User: What is the target, and where does this 78-residue minibinder sit on it?

Target sequence: MHIPTLDKNLPITVDPNIVSGTPVFRGTRVPVQTLFDYLADGYTLEEFLDNFPTVKREDAIQILEQATQYLRVGAVQS

Starting binder sequence: SNLSSSEAESILEMIAEQLFKVLFKLIARKRAASGDNPEVVWAAAAKGELSPAQQKKYEAFLDEGKELLRKLIRGEKP

The two are predicted to dock like this:
Amino acid sequence: MHIPTLDKNLPITVDPNIVSGTPVFRGTRVPVQTLFDYLADGYTLEEFLDNFPTVKREDAIQILEQATQYLRVGAVQS
Amino acid sequence: SNLSSSEAESILEMIAEQLFKVLFKLIARKRAASGDNPEVVWAAAAKGELSPAQQKKYEAFLDEGKELLRKLIRGEKP
């Protein structure tokens, strides 16, 4: 029980033809990493979405919720 | 959106690692003036080597970081 179960319905696309296989928000060319870079610098979710309007709010929230769930089950201590 | 189980696990690991870095950075900025050393606790947590006292600090840091993140999701600056 060391690794949390992943929901396969993540709103993320990995395609070699899109940003060289970088994980992007589905339906976009915006890297998921860009969301985390914005939040790490203290920008709000709204500020991120204003700069990347092709990204759906629901998709960004789902990604953040999945990442938070991973931390709750001790992903750091695996 | 049809990730294999191994692809989904790799992506979850990446997004959880990025969230961990976000929470650390937000907390470190807030606590820089107080003289606390969150880096020691976070480094111990990454190795799975938390003492009982460090475990309490780590859990408090996670709770604080999650609240800062919720503010950013709501459109509030910490």

Model: The target is a bacterial DUF433 domain-containing protein, or possibly one domain of it. The site is largely helical, with a mostly nonpolar surface formed by target F36, L39, A40, L64, A67, T68, Y70 and L71. Target loops add residues such as K8, I12, V14 and T44.

The binder lays its first helix across this surface and makes further contacts through its third helix and the loop after it. All structures and binding effects here are predicted rather than measured, so they may be mistaken. Each mutant is compared with the parent sequence, meaning the best design up to that point.

User: What does L to Q at position 19 of the binder do?

Model: The modelled interaction gets much weaker, and the swap is dropped. Binder L19, in the first helix, rests against target F36, A67, T68 and L71. With glutamine, the binder cannot be placed reliably, so its new contacts are unknown. A polar amide is probably a poor substitute for leucine in such greasy surroundings.

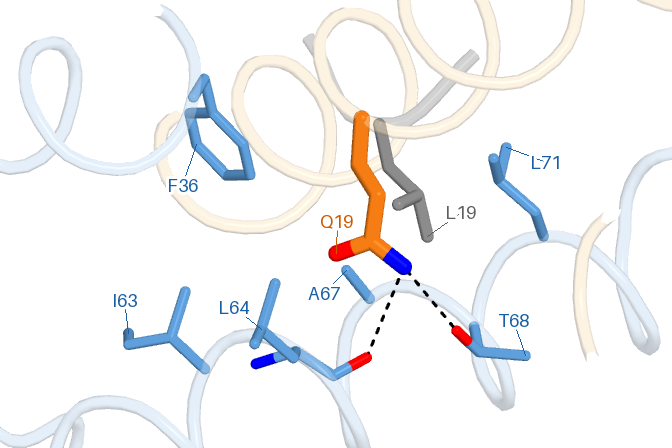
L to Q at binder position 19, with the old side chain in gray, the new one in orange, and target residues including F36, A67, T68 and L71 in blue. Throughout, dashed lines are the polar contacts of just the one model drawn; some don't hold up in repeat predictions, and the text doesn't count them.

User: And L to R at position 3?

Model: The modelled interface holds about steady, so the parent sequence stays. Binder L3, in a loop, only grazes target K8, I12 and V14. Arginine hydrogen bonds to the backbone of target K8, L10 and I12, but binder S5 loses its hydrogen bond to target K8, and binder K25 its salt bridge to target D41. The gains and losses may cancel.

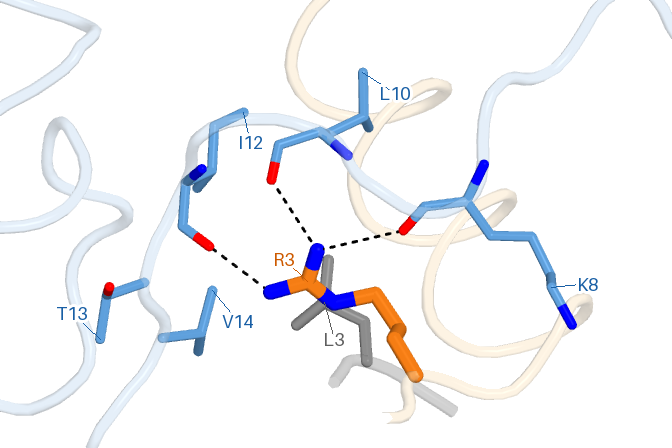
L to R at binder position 3, beside target K8, L10, I12 and V14.

User: What about I to G at position 11?

Model: The modelled interface deteriorates, and isoleucine stays. In the first helix, binder I11 leans on target I12 and V14, whereas glycine makes no lasting contact. Removing the side chain probably uncovers this nonpolar patch, and glycine's flexibility may also loosen the helix.

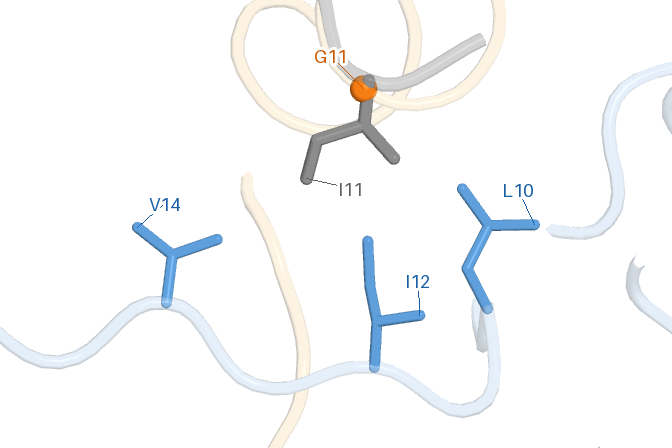
I to G at binder position 11, with target L10, I12 and V14.

User: How does I to K at position 11 fare?

Model: This mutant has a weaker modelled interaction and is set aside. Lysine still reaches target V14 but loses isoleucine's contact with target I12. Its slender, flexible chain with a charged tip seems to cover the patch less well than a branched hydrocarbon.

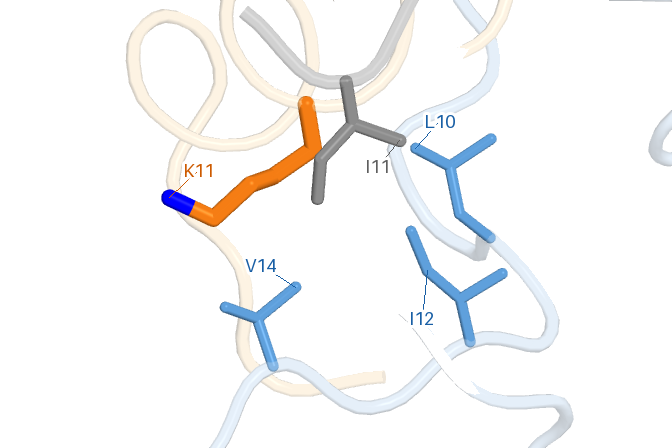
I to K at binder position 11, with target L10, I12 and V14.

User: What happens with Y to Q at position 58?

Model: The modelled interaction is essentially unchanged, and the swap is not kept. Neither tyrosine nor glutamine at this third-helix position touches the target consistently in this comparison, which may be why the exchange matters little.

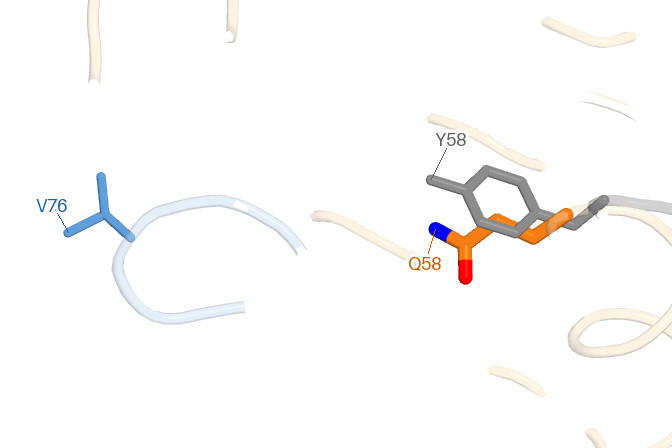
Y to Q at binder position 58, shown with target V76.

User: And V to L at position 22?

Model: The modelled interaction gets weaker, so valine remains. Both residues sit in the first helix against target F36, L39 and A40. Elsewhere, binder L69 gains contact with target L64, but binder L72 loses its contact with target T44 and its backbone hydrogen bond to target L45. The longer side chain may shift the binder enough to disturb that pairing.

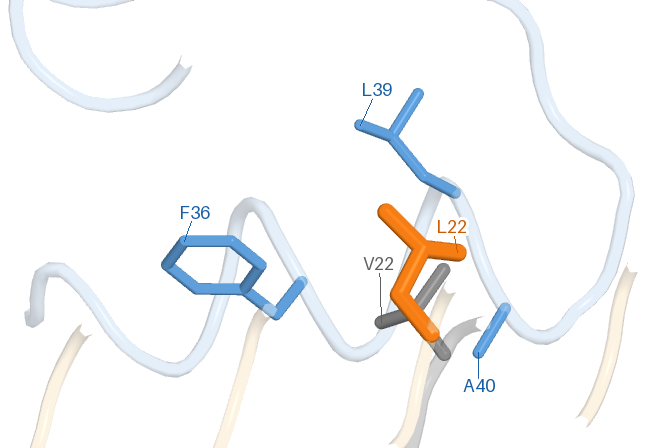
V to L at binder position 22, beside target F36, L39 and A40.

User: What does A to L at position 46 do?

Model: It leaves the modelled interface much as it is, and the parent sequence keeps alanine. This position lies in the second helix, and neither side chain has a steady partner on the target, so the added nonpolar surface apparently goes unused.

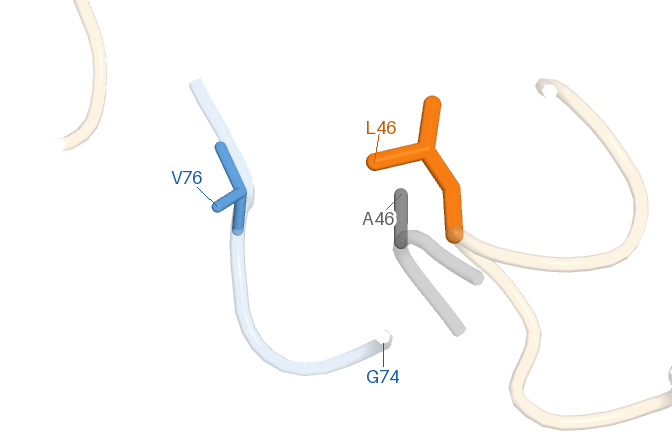
A to L at binder position 46, shown with target G74 and V76.

User: How about W to L at position 42?

Model: There is no real change in the modelled interaction, so tryptophan stays. Binder W42, also in the second helix, has no persistent target contact in this parent sequence, and leucine makes none either. Losing the large ring seems to cost the interface little.

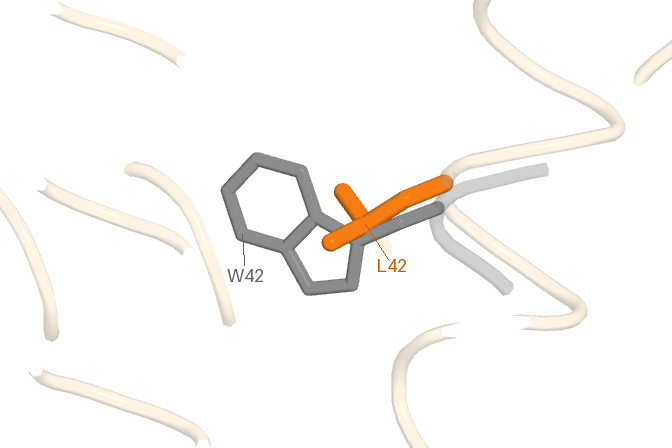
W to L at binder position 42, with no target residue near enough to draw.

User: What comes of L to F at position 19?

Model: The modelled interface deteriorates, and leucine is retained. Phenylalanine keeps the contacts with target F36, A67, T68 and L71 and adds target L64. However, binder I15 trades target A67 for V32, and binder S5 loses its hydrogen bond to target K8. The ring may be too bulky to fit without displacing its neighbours, even though it touches more of the target.

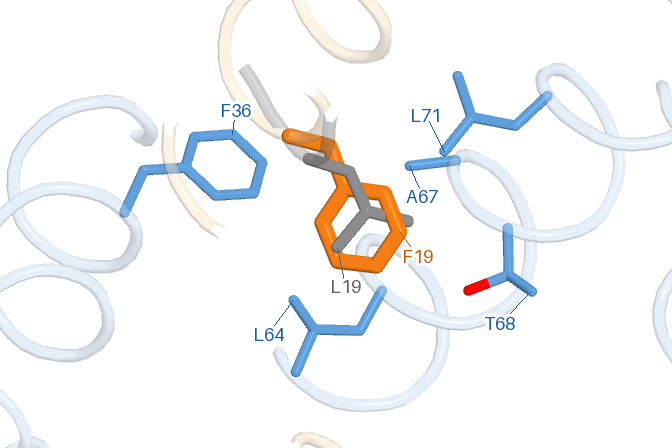
L to F at binder position 19, among target F36, L64, A67, T68 and L71.

User: And A to W at position 16?

Model: The swap weakens the modelled interaction and is dropped. Alanine and tryptophan both meet target Y70 from the first helix. In the mutant, target T68 gains contact with binder L69 but loses binder L19, and binder L72 loses its links to target T44 and L45. The large ring plausibly changes how the whole binder sits.

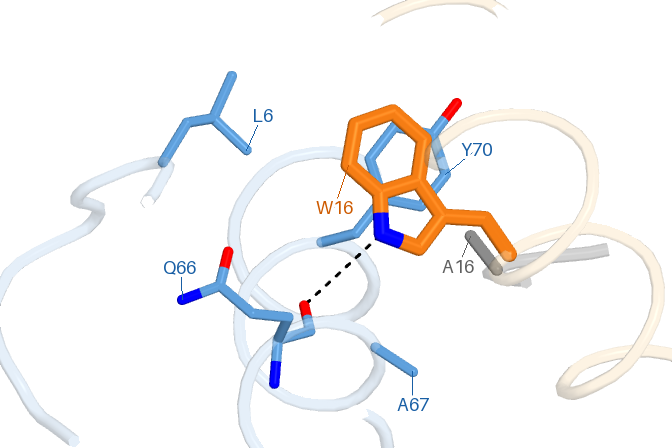
A to W at binder position 16, near target L6, Q66, A67 and Y70.

User: What about I to V at position 11?

Model: The modelled interaction is about as strong as before, and the parent sequence stands. Valine keeps isoleucine's contact with target I12, though not with V14. Alongside the glycine and lysine mutants, this suggests that a branched nonpolar side chain matters here, with some latitude in size.

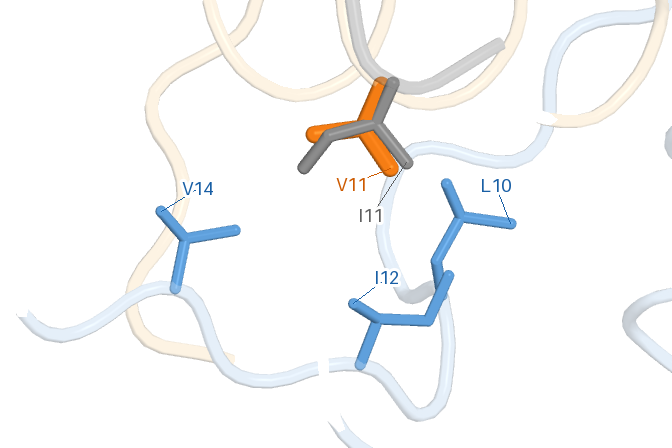
I to V at binder position 11, with target L10, I12 and V14.

User: How does I to P at position 15 turn out?

Model: The modelled interface deteriorates sharply, and the swap is discarded. Binder I15 nestles against target F36 and A67, while the proline mutant has no dependable bound arrangement. Proline lacks the backbone NH needed for helical hydrogen bonding, so it probably distorts the first helix where it crosses the site.

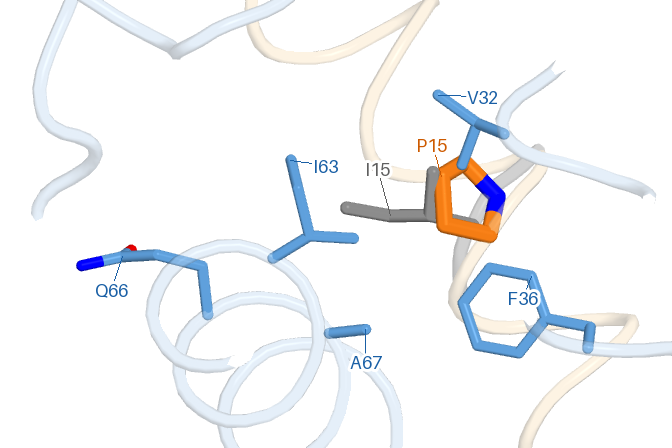
I to P at binder position 15, near target V32, F36, I63 and A67.

User: What does K to L at position 66 do?

Model: The modelled interaction gets much stronger, and this mutant becomes the parent sequence. Binder K66, in the third helix, touches target T68 but brings its positive charge close to target R72. Leucine keeps the T68 contact without the charge, so relief of repulsion is the likely explanation. Binder W42 and L69 also gain contacts with target Y70 and L39 respectively, while binder I11 loses target I12.

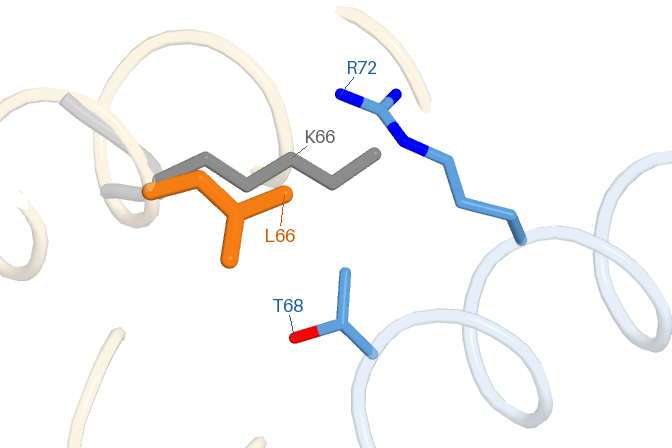
K to L at binder position 66, beside target T68 and R72.

User: On that parent sequence, what about L to R at position 23?

Model: The modelled interaction becomes far weaker, so leucine stays. Either residue at this first-helix position only brushes target L71, so the direct contacts do not explain the result. Nearby, binder K25 loses its salt bridge to target D41, and binder R29 its hydrogen bond to the backbone of target A40. Arginine might be disturbing the binder's own packing.

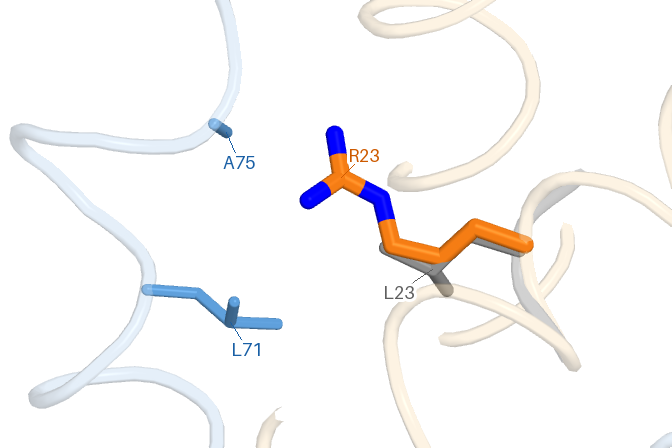
L to R at binder position 23, shown with target L71 and A75.

User: And L to F at position 19, now that the binder carries L66?

Model: Here the modelled interface deteriorates greatly, and the swap is again dropped. Phenylalanine adds target L64 to leucine's contacts as before. But binder L19's neighbours suffer: I15 loses target A67, A16 loses target L71, and Q18 loses its hydrogen bond to target Q33. That pattern suggests the ring pushes this stretch of helix out of place.

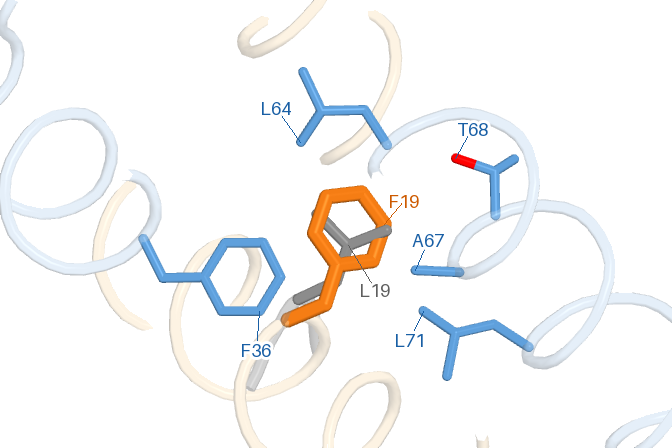
L to F at binder position 19, with target F36, L64, A67, T68 and L71.

User: What happens with A to M at position 46?

Model: The modelled interaction stays about level, and alanine is kept. Unlike alanine, methionine reaches target Y70. Meanwhile, binder L12 loses contact with target L10, and binder R29 loses a hydrogen bond to target A40, which may offset the gain. As with leucine here, a larger side chain brings no clear benefit.

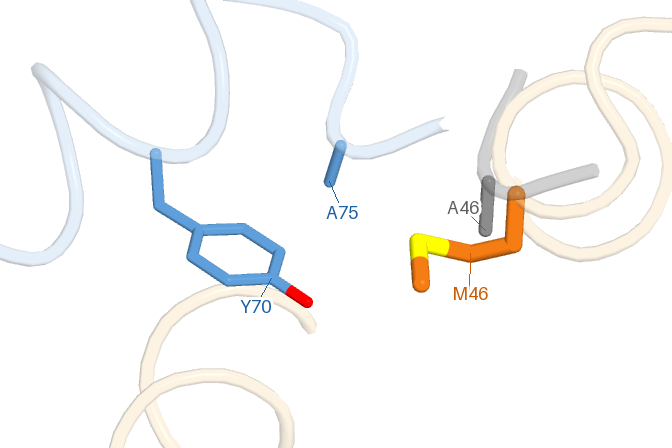
A to M at binder position 46, shown with target Y70 and A75.

User: How about L to Y at position 19?

Model: A much weaker modelled interaction results, so the parent sequence is unchanged. Tyrosine retains leucine's partners, adds target L64 and hydrogen bonds to target T68. Yet binder I15 and A16 lose target A67 and L71 respectively, as they do with phenylalanine. The new hydrogen bond apparently cannot make up for the aromatic bulk.

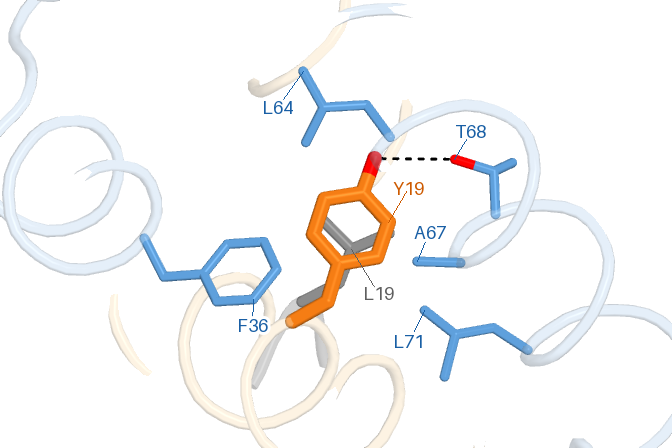
L to Y at binder position 19, among target F36, L64, A67, T68 and L71.

User: And I to L at position 15?

Model: The modelled interface improves, and the swap joins the parent sequence. Isoleucine touches target F36 and A67, while leucine keeps only F36. Binder S5 gains packing against target K8, but binder F20 and W42 lose target L71 and Y70 respectively, so the contacts offer no clear explanation. Leucine branches farther from the backbone and generally suits helices better, which may help.

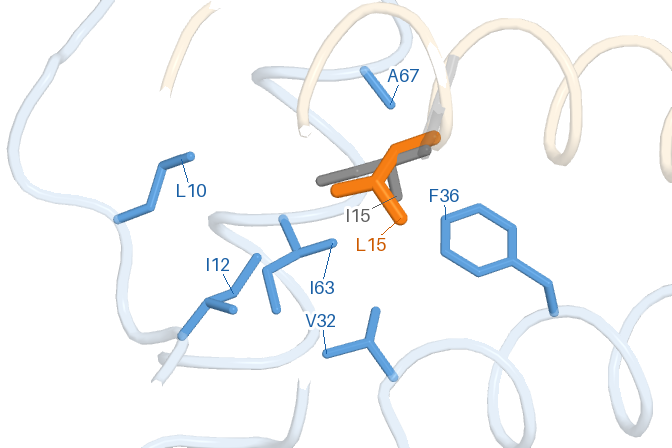
I to L at binder position 15, near target V32, F36, I63 and A67.

User: Which design comes out best overall?

Model: It is the one combining K to L at position 66 with I to L at position 15. Its modelled interaction is much stronger than the starting design's, and its interface is predicted with confidence.

Final binder sequence: SNLSSSEAESILEMLAEQLFKVLFKLIARKRAASGDNPEVVWAAAAKGELSPAQQKKYEAFLDEGLELLRKLIRGEKP

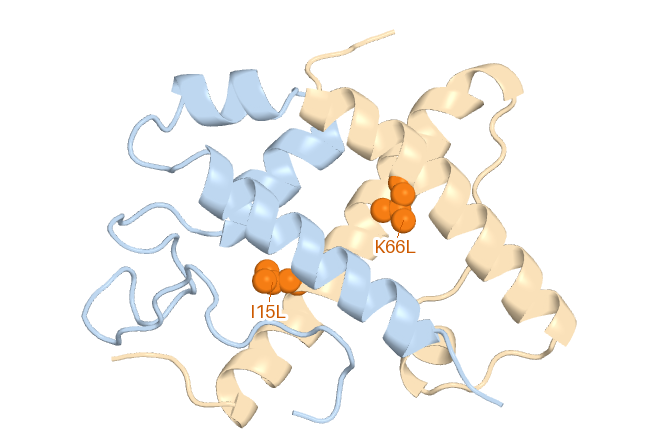
The whole final complex, with the target in pale blue, the binder in pale orange, and the changed side chains, binder L15 and L66, as orange spheres.

User: So what does this target want from a binder?

Model: The predictions favor an unbroken first helix with closely fitted aliphatic side chains: binder L15, L19 and V22 around target F36, a small A16 against target Y70, and isoleucine or valine at binder position 11. In the third helix, they favor leucine over a positive lysine at position 66, beside target T68 and R72.

Around this core, the final model pairs binder Q18 with target Q33, binder K25 with target D41, binder K77 with target E47, and the backbone of binder L72 with that of target L45, though no swap tests these directly. Binder positions 3, 42, 46 and 58 tolerate the swaps tried without a predicted gain.

On the binder, the predictions argue against glycine or lysine at 11, proline at 15, tryptophan at 16, glutamine or aromatic rings at 19, the longer leucine at 22, and arginine at 23. At the centre of the site, they favor nonpolar side chains that fit over larger ones that touch more of the target.